The target is an MmyB-like transcription regulator ligand binding domain-containing protein from Kineococcus: MSDPLEDLARALHEVPAVVHDAYLDVLASNDLARRLTAAFEPGTNIARFTFLNPVVPRSTTTWDQVARTIAGALRAASPARLDDPAFRALVGELAAHSDDFNRAWAAAESQPPTAGFQMDHPVVGPLHLTWVELVVPDSRSGRVLTVWRPDDATTAQRLHALRTARPFP

The starting design is an 84-residue minibinder: MDDREMARRIEGYLSSEDFDKEGFIDMLDSFLDQIGPDSPVFYSFVVALSLFLDEEEVWSLFRKNGWDDEAVRRKLRRHGLRLL

In silico complex, binder last:
């Protein structure tokens, strides 16, 4: 039986769309999201990818925003998840292996349900996006569909270029 | 015990099936006796403590272990950080 959030993500083609849980595990994503970053491949944890994967550049001008956004999402989820060993293990792993995570966690602020998000894409260049979170009212899993809309025409053109490019391996 | 070993012990305890919040806090308290605010694992401890303790409780624990409030605030200010 298909999940309505996953079905919606697959039907969206013009914006990146990701279904994830409160732990930032990617459950589903559309083709544009997967072209945007390997962090959005189903089965990937976005925080683990961001802070522990050596391919992620940490010297970019947008790093502080990215780091605080992701650590802030986990920090905001933590009061409801402290009795879950999987959540504790995730935070423990990040805290033990990433000084960047620890600093971002300490600097984290509350995240609104919609906010600006900046990304330096290695192929198409800078992207200025706004995420929007969508939930099913009766959802018990804490699953969220997040979509990123372009803030300007340049970002929209860059997303279109990425969507129409040849598939990566 | 070196700082990297302390971080590994924190990770191991957090992932344990036999996790006990009060035992975890006791372990962190014993480690705080061995380090100060200039330790390279200071921020790892901030993460671990802030999962379970409010700001007042964290400061109380730092003071119990002889940490100077001003030294901690100086470290946090250098990075534009807040404790909680």
């Amino acid at each position: 039986m298909s999940d309505p959030l996953e079905d919606l993500a697959r039907a969206l083609h013009e914006v990146p769309a990701v279904v994830h849980d409160a732990y930032l595990d990617v459950l589903a994503s559309n083709d544009l999201a997967r072209r945007l970053t390997a962090a959005f491949e189903p089965g990937t944890n976005i925080a683990r990818f961001t802070f522990l994967n050596p391919v992620v550049p940490r010297s970019t001008t947008t790093w502080d925003q990215v780091a605080r956004t992701i650590a802030g999402a986990l920090r905001a989820a933590s009061p409801a998840r402290l009795d879950d060993p999987a959540f504790r293990a995730l935070v423990g792993e990040l805290a033990a292996h990433s000084d960047d995570f620890n600093r971002a966690w300490a600097a984290a602020e509350s995240q609104p349900p919609t906010a600006g998000f900046q990304m330096d894409h290695p192929v198409v260049g800078p992207l200025h996006l706004t995420w929007v979170e969508l939930v099913v009212p009766d959802s018990r899993s804490g699953r969220v569909l997040t979509v990123w809309r372009p803030d300007d025409a340049t970002t929209a053109q860059r997303l279109h270029a990425l969507r129409t490019a040849r598939p990566f391996p | 015990m070196d700082d990297r070993e302390m971080a590994r012990r924190i990770e191991g305890y957090l992932s344990s099936e036999d996790f006990d919040k009060e035992g975890f806090i006791d372990m962190l308290d014993s480690f705080l006796d061995q380090i100060g605010p200039d330790s390279p694992v200071f921020y790892s401890f901030v993460v671990a403590l802030s999962l379970f303790l409010d700001e007042e409780e964290v400061w109380s624990l730092f003071r119990k272990n002889g940490w100077d409030d001003e030294a901690v605030r100086r470290k946090l200010r250098r990075h534009g950080l807040r404790l909680l």

The site is a mostly helical surface of the target. The binder's helix 1 and the loop after it lie against target R88, A89, G92, E93, A96 and H97, while its helix 3 covers target L82, V91, A95, F101, N102, R103 and W105. All structures and binding outcomes here are computed predictions, not measurements. Each trial alters the parent sequence, meaning the best design so far.

Trial 1 examines L83R with L84V. Predicted binding is greatly diminished. Both sit at the binder's C-terminus, where L84 only grazes target R75, and neither new residue keeps a steady contact. So small a loss does not explain the result.

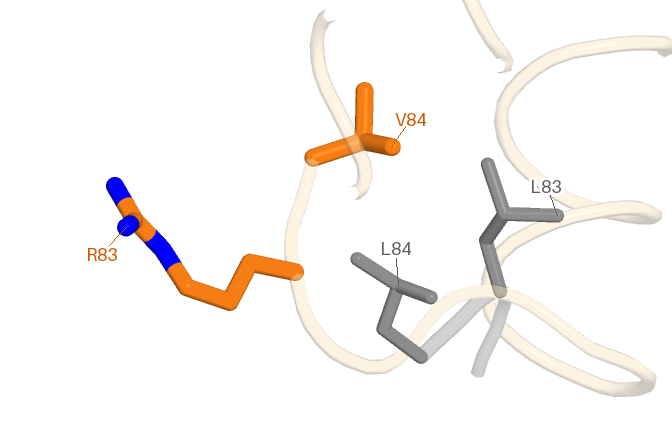
L83R and L84V, with the old binder laid onto the new pose, old side chains gray and new ones orange; target residues, blue in other close-ups, are too distant to draw. Here and below, any dashes link polar atoms that lie close in one sampled model; only those that persist from model to model count as bonds in the text.

Following S50T in trial 2, the complex shows improved predicted binding. Serine and threonine at this helix 3 position both hydrogen-bond to target W105, so the contacts leave the gain unexplained, though the added methyl group may help orient the hydroxyl. S50T enters the parent sequence.

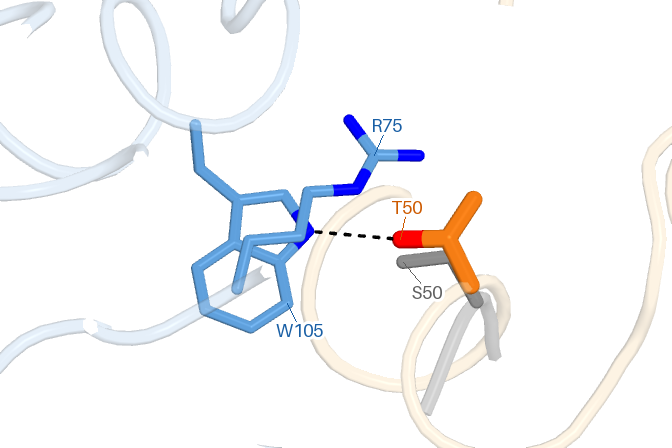
S50T with target R75 and W105.

In trial 3, the model says E11R with F52Y severely weakens the interface. In the parent, binder E11 rests against target G92, E93 and A96 and hydrogen-bonds to H97, while binder F52 meets target L82. The variant cannot be placed reliably. Either the charge reversal or the new hydroxyl near a leucine could be responsible.

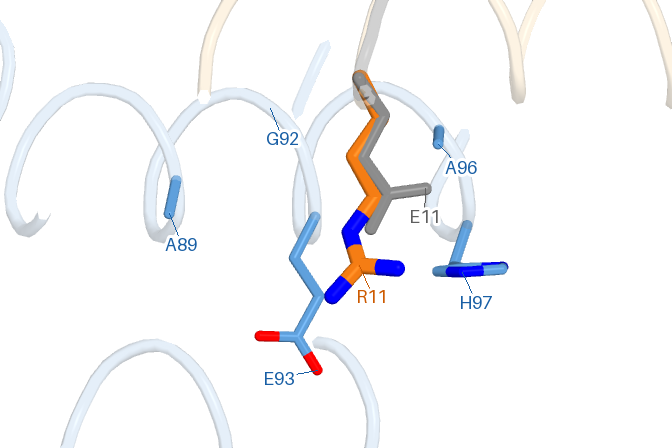
E11R with target A89, G92, E93, A96 and H97.

Our model suggests that F19Q, in trial 4, strongly hinders recognition of the target. Binder F19, in the loop after helix 1, lies against target R88, and with glutamine no dependable binding mode emerges. An aromatic ring probably offers the arginine a broad face that a flexible amide cannot.

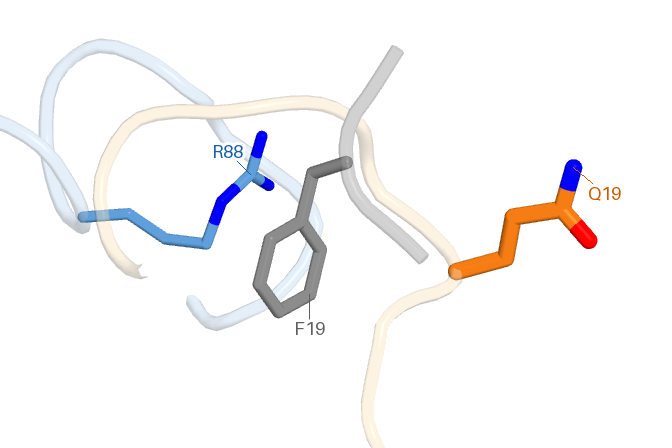
F19Q with target R88, the variant laid onto the earlier design's pose.

Trial 5 pairs S15A with Y43G. Predicted binding is enhanced. Binder A15 touches target A89 as serine did, whereas G43 trades the tyrosine's packing against target N102, R103 and A106 for a faint contact with N102. Alanine may steady helix 1, or the bulky tyrosine may have been a poor fit, but their effects cannot be separated. Both substitutions join the parent sequence.

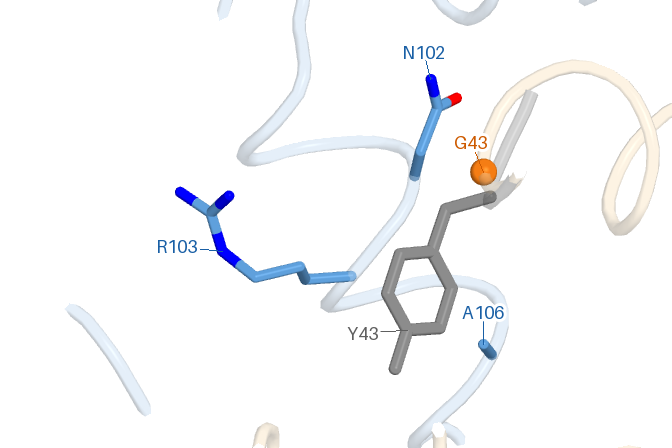
Y43G with target N102, R103 and A106.

Following L14I and L51Q in trial 6, modelled binding is badly impaired. Binder L14 had packed against target R88 and hydrogen-bonded to it through the backbone, and binder L51 had nestled among target L82, V91 and W105. The variant's placement is uncertain. A polar amide seems ill suited to that nonpolar patch, although the altered branching at position 14 may also matter.

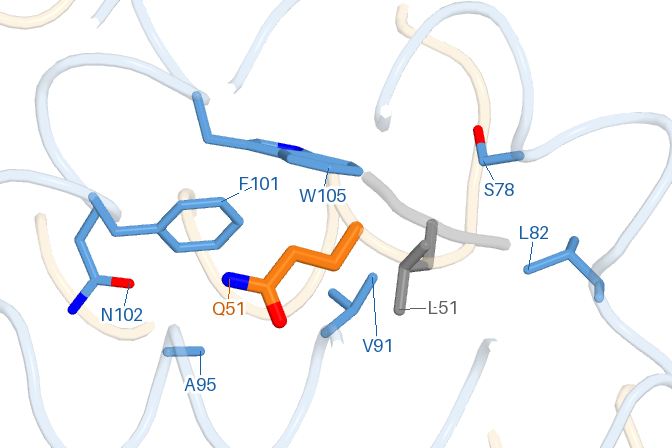
L51Q with target S78, L82, V91, A95, F101, N102 and W105.

For trial 7, the model says F19S, V46A and L84I together greatly weaken the interface. Binder S19 hydrogen-bonds to target R88 in place of the ring's packing, and positions 46 and 84 lose marginal contacts with target A106 and R75. Among other shifts, binder F52 leaves target L82 for R88, perhaps filling in for the missing ring.

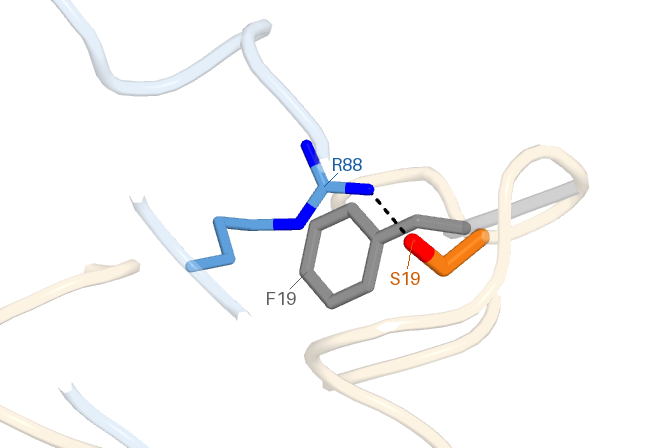
F19S with target R88.

Our model suggests that A15V with L81A, in trial 8, sharply hinders recognition. The parent sets A15 against target A89 and its loop residue L81 against target R103, A106 and A107, but the variant finds no convincing fit. Valine may crowd the first contact, or alanine may be too short for the second.

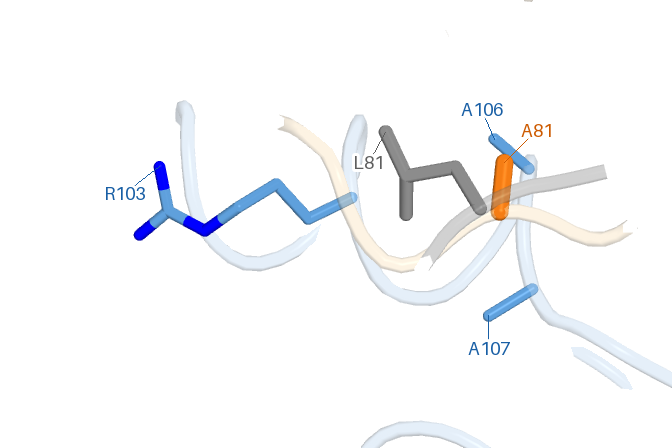
L81A with target R103, A106 and A107.

Trial 9 examines E11V with F19W. Predicted binding is much diminished. Binder V11 reaches only target G92, giving up E93, A96 and the hydrogen bond to H97, while W19 still lies against target R88. The contacts point toward position 11, without clearing the larger ring.

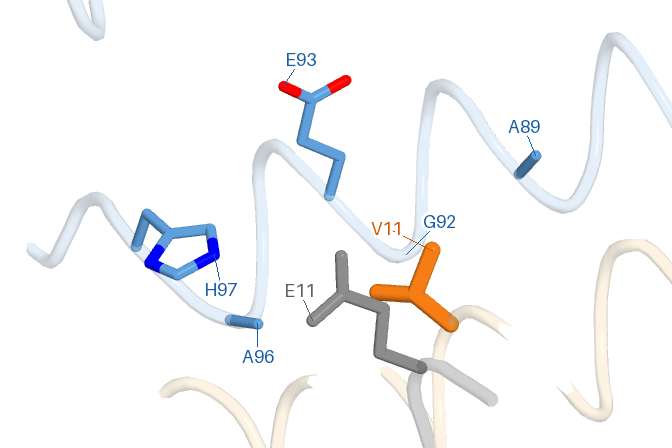
E11V with target A89, G92, E93, A96 and H97.

Following E11D and P40A in trial 10, predicted binding is heavily impaired, and the complex has no reliable arrangement. Aspartate keeps the charge but may be too short to reach target H97. Binder P40 only brushed target D99, yet its rigidity could shape the loop before helix 3.

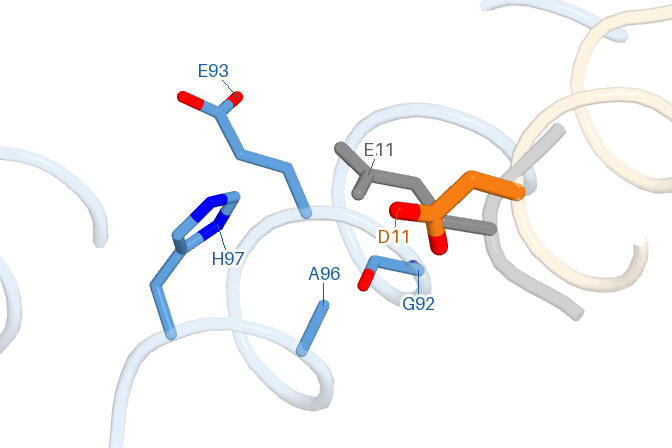
E11D with target G92, E93, A96 and H97.

In trial 11, the model says G12D leaves the interface about as strong as before. Neither residue at this helix 1 position makes lasting contact with the target, which may be why the charge is tolerated. The parent sequence keeps G12.

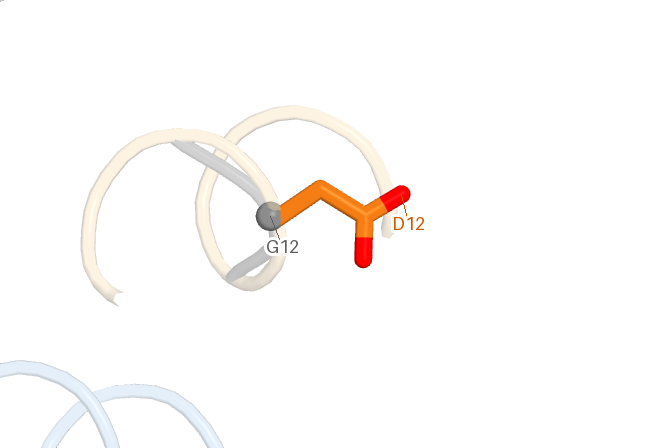
G12D, with no target residue near enough to draw.

Our model suggests that E11I, in trial 12, greatly hinders recognition. Binder I11 still touches target G92 and A96 but loses E93 and the hydrogen bond to H97. Because this substitution comes alone, it argues that nonpolar packing cannot replace the glutamate's polar contact.

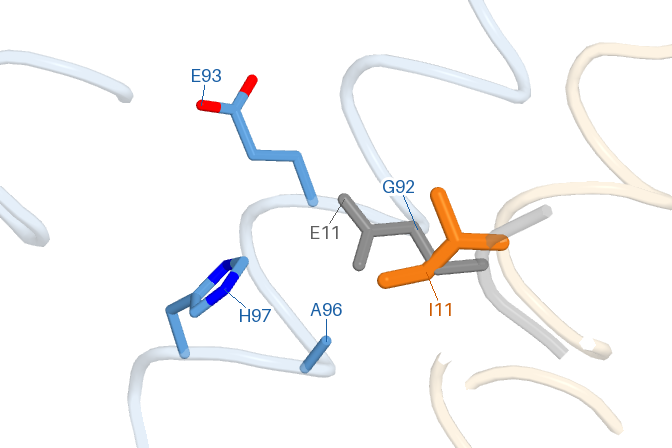
E11I with target G92, E93, A96 and H97.

Trial 13 examines V47W. Predicted binding falls steeply. On helix 3, binder V47 fits against target A95, F101, N102 and W105. Tryptophan adds target V91 and G92 and drops N102, but binder E11 loses its bond to target H97, and binder E17 and S44 part from target P85 and A95. The large ring plausibly wedges the rest of the interface out of position.

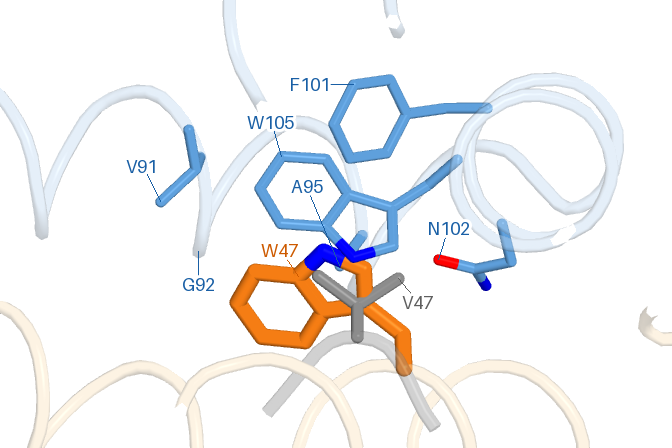
V47W with target V91, G92, A95, F101, N102 and W105.

Following A7D, S16N and G80S in trial 14, the complex shows far poorer predicted binding. Binder D7 in helix 1 now packs against target A96. In the loops, N16 retains the backbone hydrogen bond to target R88, and S80 meets target R103. Binder E55 gains a salt bridge with target R75, but E11 loses target H97 and V47 loses target F101. Those losses may outweigh the gains, though no single substitution can be blamed.

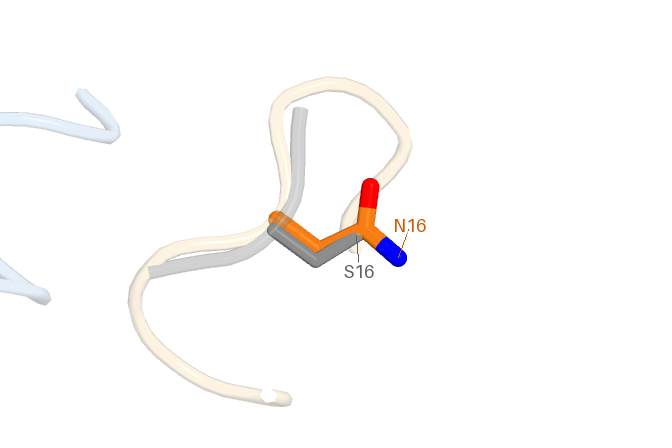
S16N, with no target residue near enough to draw.

In trial 15, the model says F19Y weakens the interface by a wide margin. Binder Y19 still lies against target R88, but binder E17 leaves target P85, and S44 and V47 leave target A95 as binder F45 moves onto it. Accommodating the hydroxyl appears to shift how helix 3 sits.

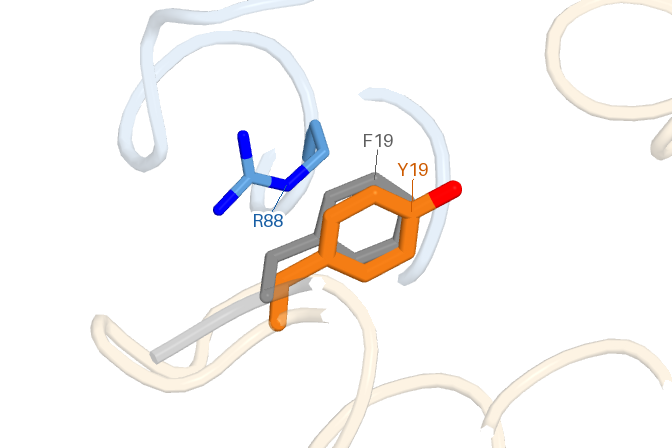
F19Y with target R88.

Our model suggests that L14K, in trial 16, severely hinders recognition. The leucine had supplied packing and a backbone hydrogen bond to target R88, and the lysine variant cannot be positioned with confidence. A positive charge beside that arginine is probably unfavorable, as is losing a hydrophobic side chain from helix 1.

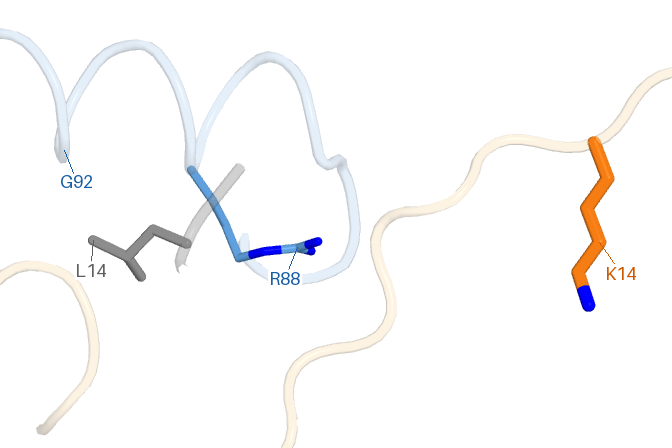
L14K with target R88 and G92, the variant laid onto the earlier design's pose.

Trial 17 examines E11Y. Predicted binding is greatly diminished. Like isoleucine, tyrosine keeps target G92 and A96 but loses E93 and H97. Its hydroxyl can form hydrogen bonds, but the rigid ring presumably holds it in the wrong place for the histidine.

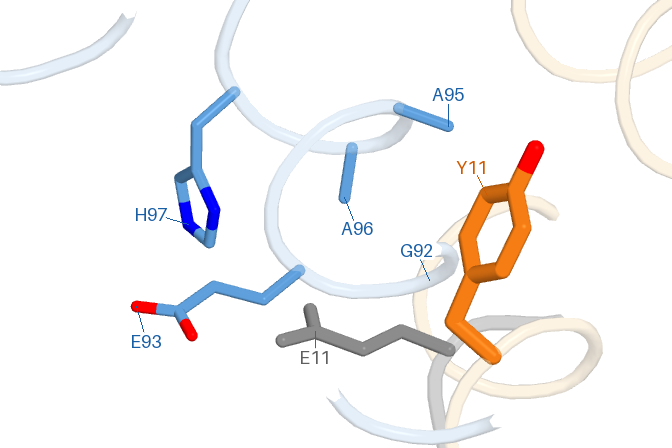
E11Y with target G92, E93, A95, A96 and H97.

Following S44F, H79Y and L81P in trial 18, the complex shows improved predicted binding. Where binder S44 touched only target A95, F44 spreads over G92, A95 and A96, small residues that leave room for a ring. On helix 5, Y79 keeps the histidine's contact with target R103, adds D99 and N102, and hydrogen-bonds to D99. Binder P81 gives up most of the leucine's packing, but neighboring R82 gains hydrogen bonds with target R75 and the backbone of A107 and A108, perhaps because proline reshapes the loop. Binder V47 loses target F101, and T50 loses its bond to target W105. The three substitutions share the credit and are all kept.

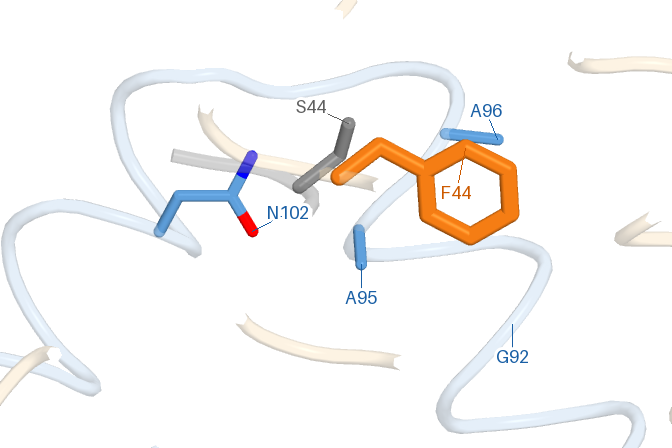
S44F with target G92, A95, A96 and N102.

The best design carries S15A, Y43G, S44F, S50T, H79Y and L81P. It has a confidently modelled interface and is predicted to bind far better than the start: MDDREMARRIEGYLASEDFDKEGFIDMLDSFLDQIGPDSPVFGFFVVALTLFLDEEEVWSLFRKNGWDDEAVRRKLRRYGPRLL

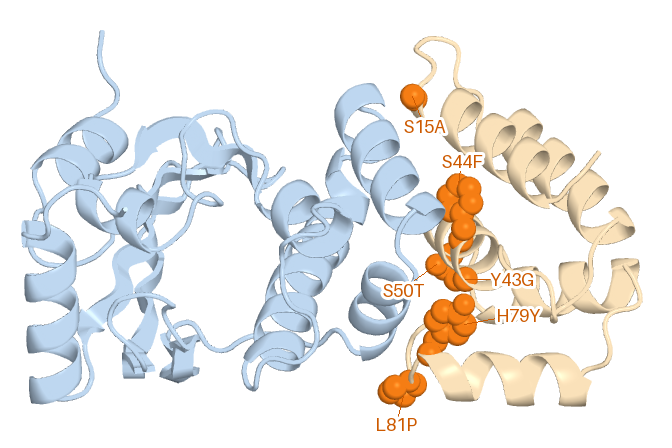
The final complex, with the target pale blue, the binder pale orange and side chains that differ from the start as orange spheres.

The predictions favor a binder that preserves its hold on target H97 and R88. Binder position 11 prefers glutamate, apparently for its reach and hydrogen bond to the histidine. Around the arginine, the preference is for binder L14 and F19, supported by backbone hydrogen bonds from positions 14 and 16. Every variant that alters position 11, 14 or 19 is predicted to bind far worse, even F19Y.

Along helix 3, the predictions favor hydrophobic side chains matched to the available space: a compact V47 against target A95 and W105, with L51 and F52 at the patch around target L82. Threonine is preferred to serine at position 50, although its hydrogen bond does not persist. Small residues at positions 15 and 43 are supported as a pair. Likewise, F44 over target G92, A95 and A96, Y79 at target D99, and P81 are supported only as a set.

The predictions argue against bulk at binder position 47, a positive charge at 14, polar replacements at 19, and new contacts that come at the cost of the bond between binder E11 and target H97.